# Mutating a nanobody against nucleoid-associated protein H7144_14645

Target, from H7144_14645 of a Phycisphaerae bacterium: MLDALKNLGNLPGLMARAKEMQDKMKQAQEDLARRQFTGDAAAGAVTAVVNGRMEVVKIRIDKSRIDPADTELLEDILVAAIASAQSHAASGIQEEMSKVGAGLGLPPGSLPGM

Starting nanobody: EVQLVESGGGLVQPGGSLTLSCAASGFTFSASDIAWYRQAPGKKRELVAGVTRSGRASYMDSVKGRFTISRDNAKNSVYLQMNSLRAEDTAVYYCAALYLSRGAKEYWGQGTLVTVSS

Predicted complex (target, then binder):
């Protein structure tokens, strides 16, 4: 903290550094929102795609591998495919936020919310 | 540690019968959907039959009327009764569990070989 103040030389420099950090975090979150992460269940019979905001953007059911009329099991498989995609998204988010933290000299996983 | 152990595979003649068993441990079996999958050489793994945690069974069209899936929650076990076996039923059969609580997870056994041949 004090060394960063010495390097910036004054209060306006510290405020510029804080804004730079805020801008980098905002850009990383926006970039993650555009990234897509895929997961599957039932040996690929169902795939799901989510983005870096955990929003489901696509689901594909391969009717050659699963009977869509069996809705109870299909629904559970859909949940599993979405969970798989969200797990991959969570890993991608953690990786990107670690890069932002490393560029700021922070230990991995130090940034809040990510 | 989650384990799913298949047994009951073997060599059987066309028209014959086999019962596959799957013994589960390391998770809440009664809260899981259980399914049997199979993979023939050179083919993709496919869902054969499933039984949900509520006991509802479902089957692929080619096995309906020949295969019956059942579960015994007291023994943490699932069974696949296979009747009127055909050459195309030859495959490695896998037991899989879908555990939906807190981030749905799929657990897989190592498989048991079923060969239908004269």

The site centred on a helical stretch of the target, where acidic E72 and D76 lay among nonpolar L73, I77, V79 and A80. Beside it were a loop running from S64 to D70 and an alanine patch, A41 to A43. The nanobody's CDR loops met the helix, while its framework reached the loop and the alanines. Residues are numbered sequentially along each chain, not by an antibody scheme.

All structures and changes in binding were computed, and none was checked by measurement. Each candidate was made from the best design so far, called the parent, and compared with it.

1. Following S58G, A104M and E106W, the binder was predicted to bind far less tightly. In the parent, S58 lay against target D70, A104 against V79 and A80, and E106 against A41, with a hydrogen bond to the A42 backbone. The candidate could not be placed reliably. Added bulk may have been the trouble, but no single mutation could be blamed.

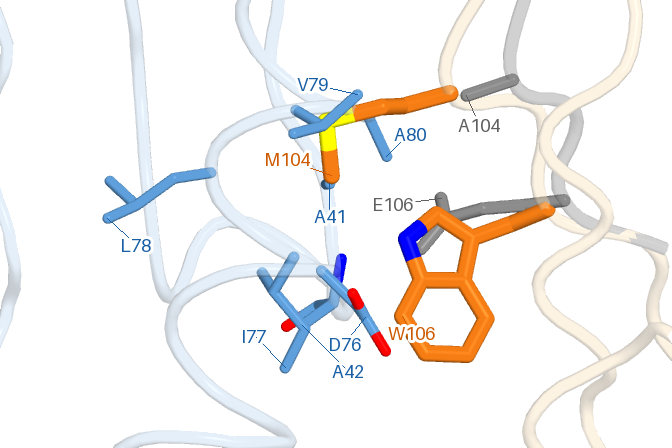
E106W and A104M laid onto the parent's pose near target A41, A42, V79 and A80, with old side chains gray, new ones orange and target residues blue. In every panel, a dashed line is a polar contact in that particular model; the text follows the consensus of the predictions, so the two can differ.

2. What L100F did was boost predicted binding. Leucine at this CDR3 position had rested on target D76, and phenylalanine kept that contact while also reaching V79. Framework M60 gained a contact with target I66. The broader ring plausibly covered the helix better, and this candidate became the parent.

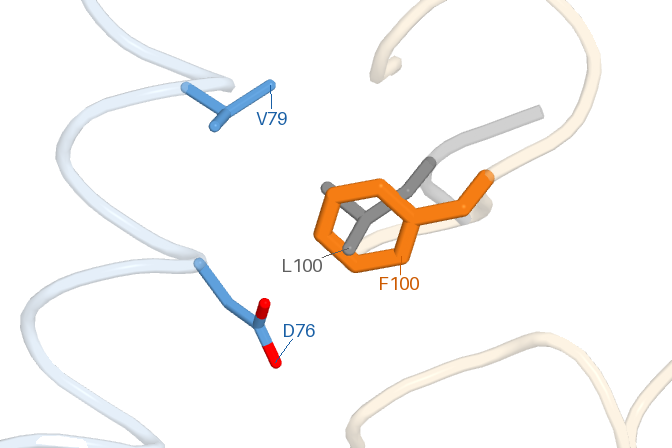
L100F beside target D76 and V79.

3. The binder with D33Y, T52S and F100L was a far weaker predicted hit than the parent. CDR1 residue D33 had touched target L73 and D76, and CDR2 residue T52 had hydrogen-bonded to target E72 and touched L73. The mutations enlarged the first, removed a methyl group from the second and gave up the ring at 100. No dependable model emerged to separate their effects.

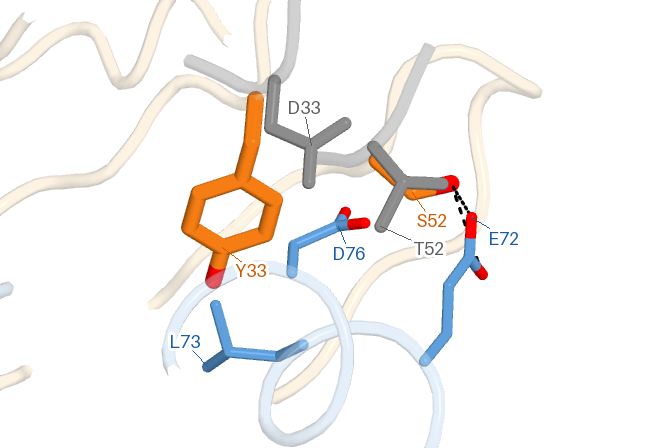
T52S and D33Y near target E72, L73 and D76.

4. F100Y was favorable for computed binding. Tyrosine lost the contact with target V79 but stayed against D76 and added a hydrogen bond to it. The framework contacts changed too: binder E46 met target R65, and binder L47 formed a backbone hydrogen bond with R65 and touched L73. Meanwhile binder Y37 left target A43, and binder M60 left R65 and I66. Either new bond may have helped, and Y100 was carried forward.

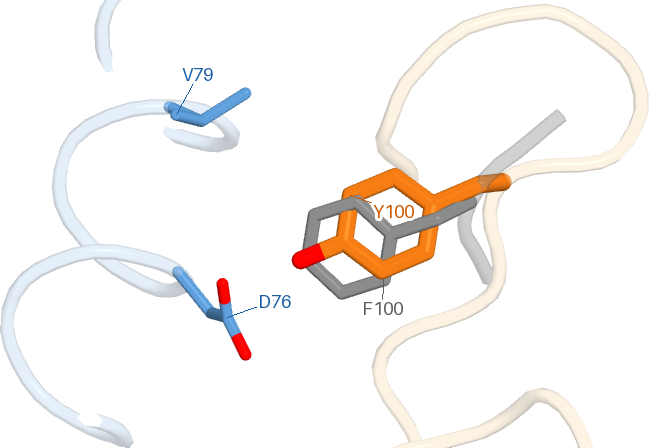
F100Y beside target D76 and V79.

5. For S58I, the predicted verdict was strongly destabilizing for binding. This CDR2 serine had only grazed target D70 and L73, yet the isoleucine variant found no convincing placement. A residue with little contact can still have little room, and a branched, nonpolar side chain may not have fitted beside the aspartate.

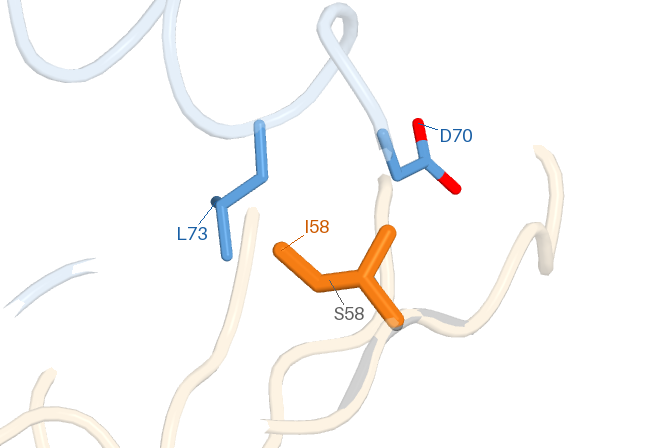
S58I laid onto the parent's pose near target D70 and L73.

6. Following D33K, the binder was expected to hold the target far less tightly. Binder D33 had sat against target L73 and close to the like charge of D76, so lysine might seem a natural partner. The model, however, gave no trustworthy arrangement. Its length perhaps outweighed any benefit from the reversed charge.

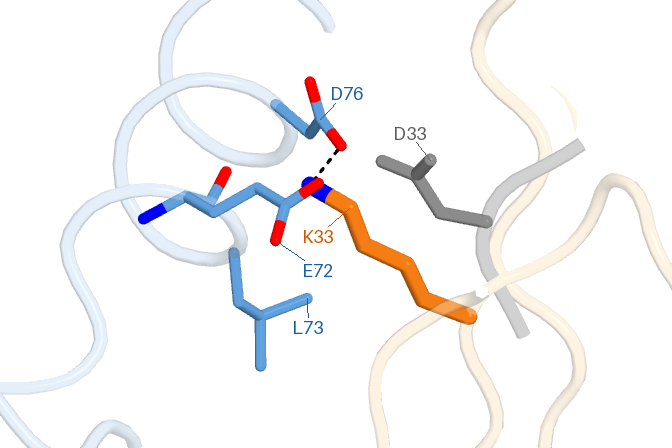
D33K near target E72, L73 and D76.

7. What T52N did was sharply reduce predicted binding. The binder's threonine had combined a hydrogen bond to target E72 with packing against E72 and L73. Asparagine can also donate hydrogen bonds, but it has a different reach and no methyl group. That mismatch is a possible cause, though the new contacts remained uncertain.

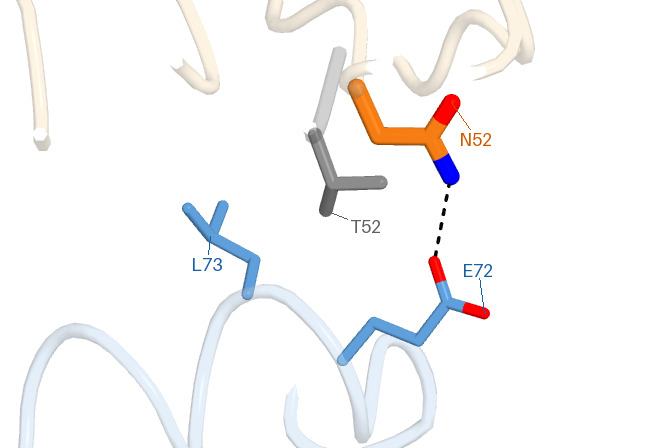
T52N near target E72 and L73.

8. With D33W, A35D and E106M, the binder was a much weaker computed hit and had no well-defined position. Binder D33 had leaned on target L73 and binder A35 had brushed it, so a large ring and a new charge both arrived near that leucine. Methionine also lacked the carboxylate that binder E106 offered the target's A42 backbone. Any of these could have contributed.

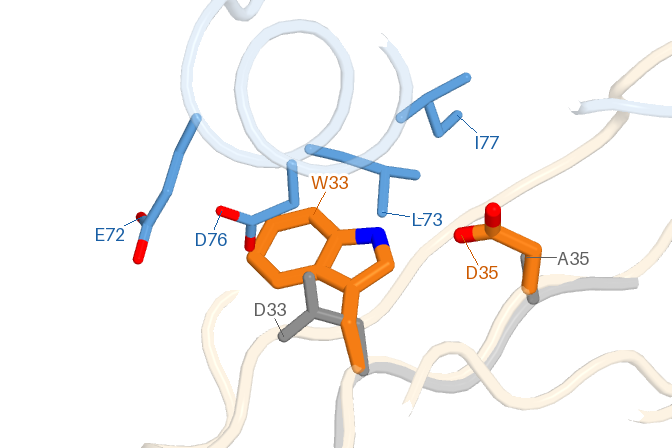
D33W and A35D laid onto the parent's pose near target E72, L73, D76 and I77.

9. T52F, R56K and Y59M together were highly unfavorable for predicted binding. In the parent's CDR2, T52 bonded to target E72, R56 formed a salt bridge with target D70, and Y59 skimmed target D67. Lysine preserved the charge, whereas phenylalanine replaced a small hydrogen-bond donor with a ring. That made T52F a suspect, but the complex was too uncertain to confirm it.

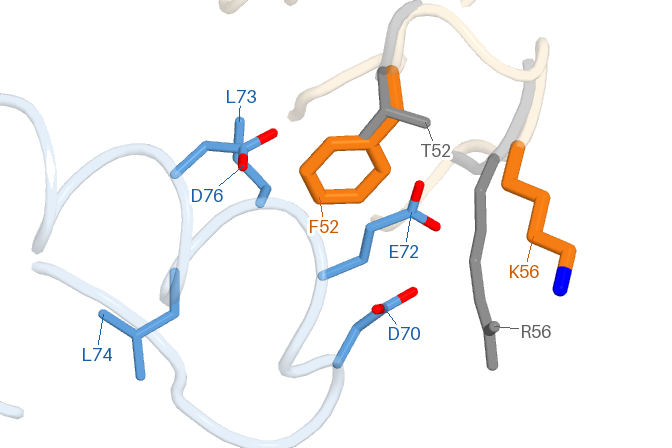
T52F and R56K laid onto the parent's pose near target D70, E72 and L73.

10. The change L98K was computed to destabilize binding severely. This CDR3 leucine had nestled against target D76, I77 and A80. Lysine could in principle pair with D76, but no credible binding mode appeared. Burying a charge against the two nonpolar residues was probably costly.

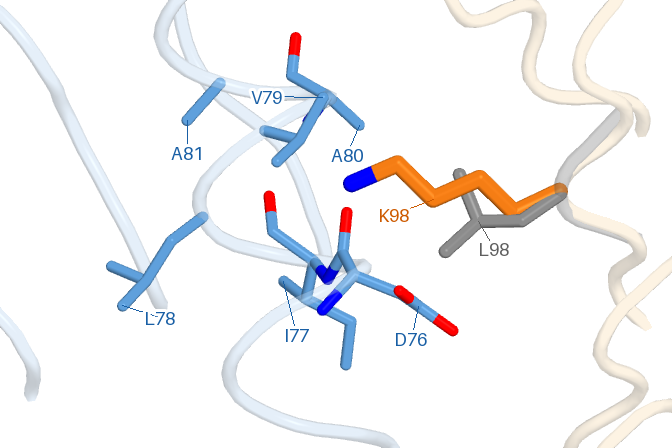
L98K laid onto the parent's pose near target D76, I77 and A80.

11. Following S54K, modelled binding was far weaker. The CDR2 serine had hydrogen-bonded to target E72, which lysine hardly reached despite its opposite charge. Binder E46 also lost its contact with target R65, and binder L47 lost its bond to R65 and its contact with L73. A short, well-placed hydroxyl seemed to serve better than a long, flexible cation.

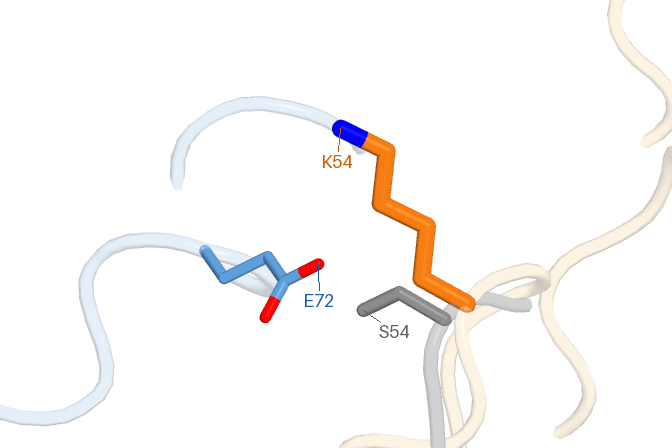
S54K beside target E72.

12. What S58K did was greatly reduce expected binding. Serine's light contact with target D70 and L73 gave way to an unresolved interface, with no evidence of a salt bridge to D70. Since isoleucine had also fared badly, limited space was a likelier explanation than charge.

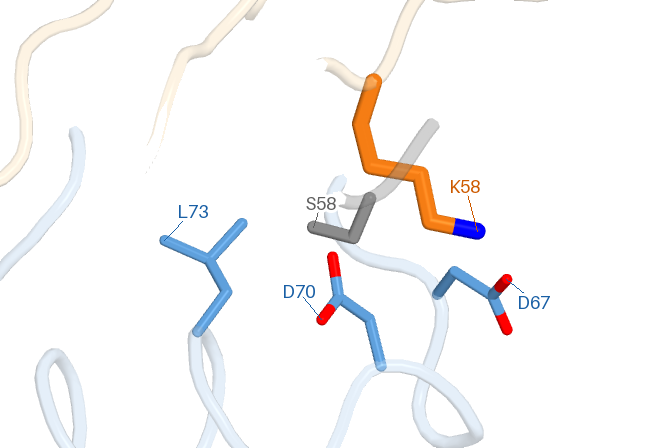
S58K near target D67, D70 and L73.

13. The binder with A104W came out as a far weaker predicted hit. The small CDR3 alanine had fitted against target V79 and A80, and the tryptophan variant could not be positioned with confidence. Nonpolar surfaces often welcome rings, but here the chains may already have been too close to admit one.

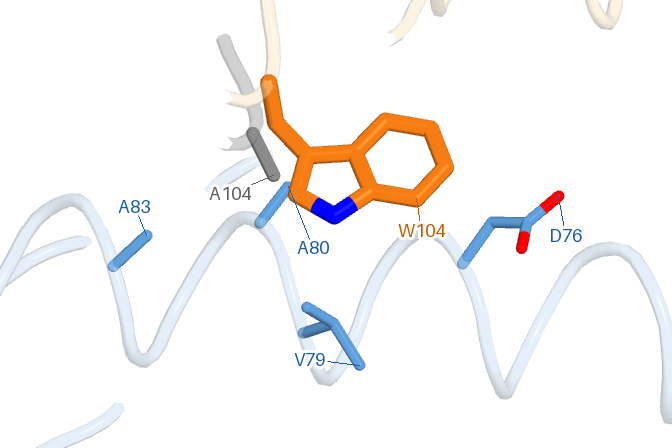
A104W near target D76, V79, A80 and A83.

14. L98Y was very unfavorable for modelled binding. The binder shifted, and residue 98 left target D76, I77 and A80 for target L5 and L14. Binder D33 and T52 both lost target L73, and T52 lost its hydrogen bond to E72. The move suggested that tyrosine did not fit the space leucine had filled.

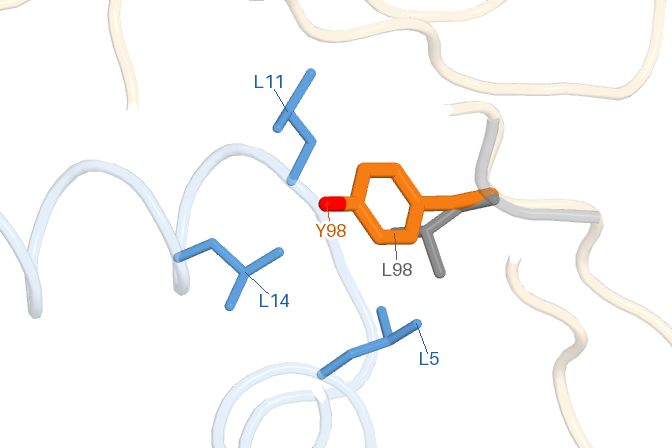
L98Y, with the parent laid onto the new pose, near target L5, L11 and L14.

15. For D33Y alone, the computed verdict was strongly destabilizing. Aspartate had lain against target L73 and D76, while tyrosine yielded no reliable complex. This mutation was therefore harmful even without its companions from candidate 3. As with lysine, removing the like charge apparently did not make up for a larger side chain.

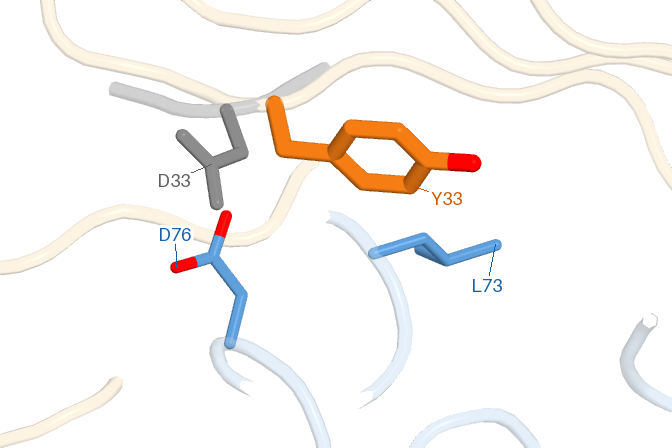
D33Y beside target L73 and D76.

16. Following R56K, L98I and Y100F, the binder was predicted to bind more tightly. Its K56 kept the salt bridge to target D70 and the contact with E72. Its I98 held target I77 and A80 but no longer touched D76, and its F100 stayed against D76 without the hydrogen bond. Framework M60 gained contacts with target I66 and D67. These changes did not clearly explain the gain or single out a mutation. All three passed into the new parent.

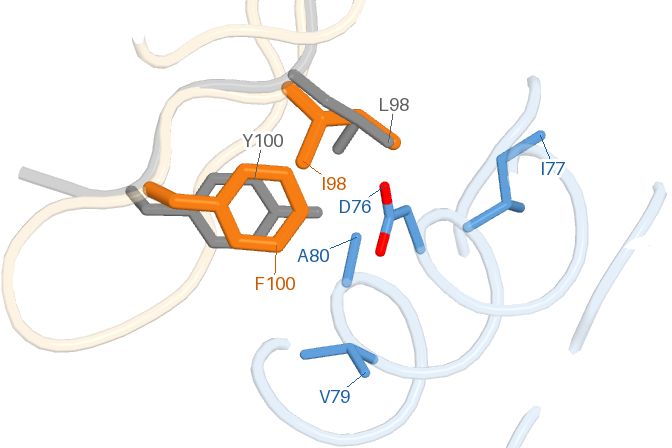
L98I and Y100F near target D76, I77, V79 and A80.

17. What D33Y did in this new parent was again cut predicted binding sharply. Aspartate had still been seated against target L73 and D76, and tyrosine again left the placement unsettled. The changes in CDR2 and CDR3 had seemingly made no room for a ring in CDR1.

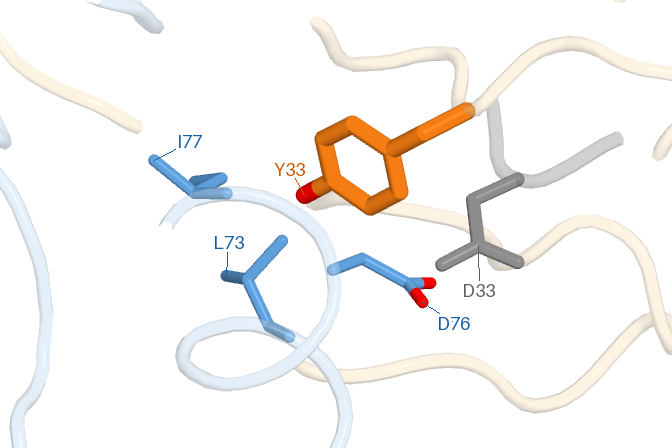
D33Y near target L73, D76 and I77.

18. With T52F alone, the binder was a much weaker modelled hit, with no dependable fit to the target. Phenylalanine could not supply threonine's hydrogen bond to target E72 and may have crowded L73. This supported the suspicion raised by candidate 9, although the parent differed.

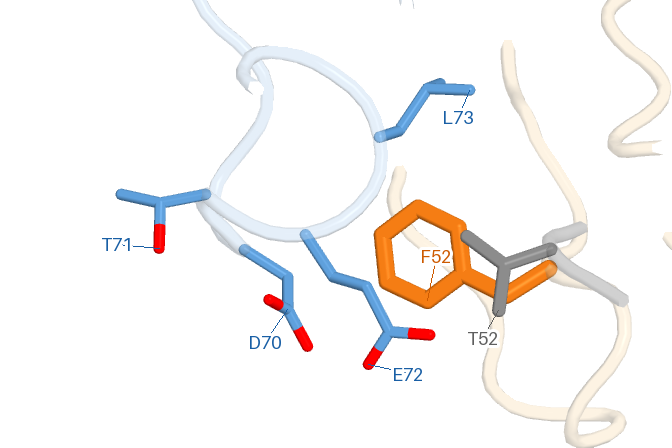
T52F laid onto the parent's pose near target D70, E72 and L73.

19. E106F was strongly unfavorable for predicted binding. The ring at this CDR3 position touched target A41 and A42, but glutamate's hydrogen bond to the A42 backbone was gone. Binder I98 traded target A80 for D76, and binder L47 lost target I66. Nonpolar contact with the alanines appeared to be a poor substitute for the polar anchor.

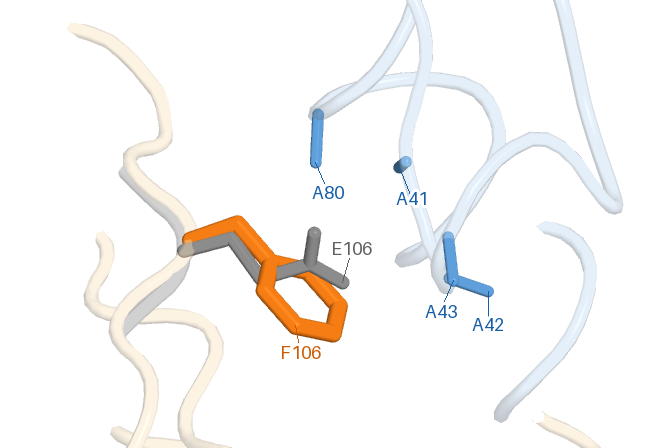
E106F near target A41, A42, A43 and A80.

The best design was candidate 16, which differed from the start by R56K, L98I and L100F. It was predicted to bind far better than the starting nanobody, with moderate confidence in the modelled interface.

Final nanobody: EVQLVESGGGLVQPGGSLTLSCAASGFTFSASDIAWYRQAPGKKRELVAGVTRSGKASYMDSVKGRFTISRDNAKNSVYLQMNSLRAEDTAVYYCAAIYFSRGAKEYWGQGTLVTVSS

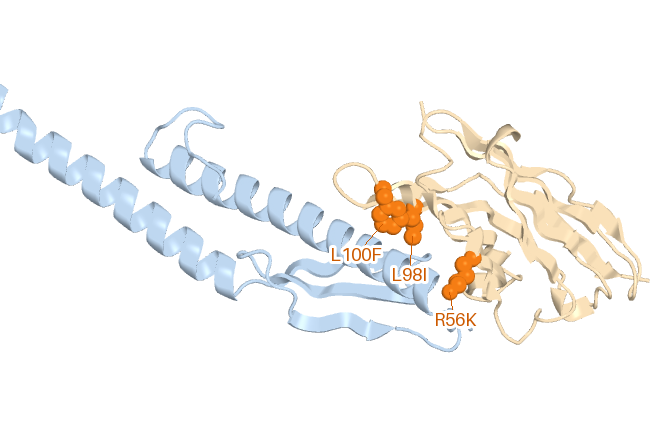
The final complex, with the target pale blue, the binder pale orange and the side chains changed by R56K, L98I and L100F as orange spheres.

Against this target, the predictions favored a close nonpolar fit between CDR3 and the helix. That meant a branched aliphatic residue at binder position 98 against target I77 and A80, a small alanine at 104 against V79 and A80, and an aromatic ring at 100 over D76. Tyrosine beat phenylalanine at 100 in the only direct comparison, although the best combination carried phenylalanine.

Around that core, they favored precisely placed polar groups: the hydroxyls of binder T52 and S54 for target E72, a positive residue at 56 for target D70, and glutamate at 106 for the target's A42 backbone. Binder R53 paired with target D76, and framework E46, L47 and M60 lay along the target loop around R65, though none of these was mutated.

The changes to avoid were added bulk at binder positions 33, 52, 58 and 104, a charge or a ring at 98, and the loss of the hydrogen bonds to target E72 and A42. Acidic as the site was, lysine at 33, 54, 58 or 98 greatly weakened predicted binding, which suggests that fit mattered more than opposite charge alone.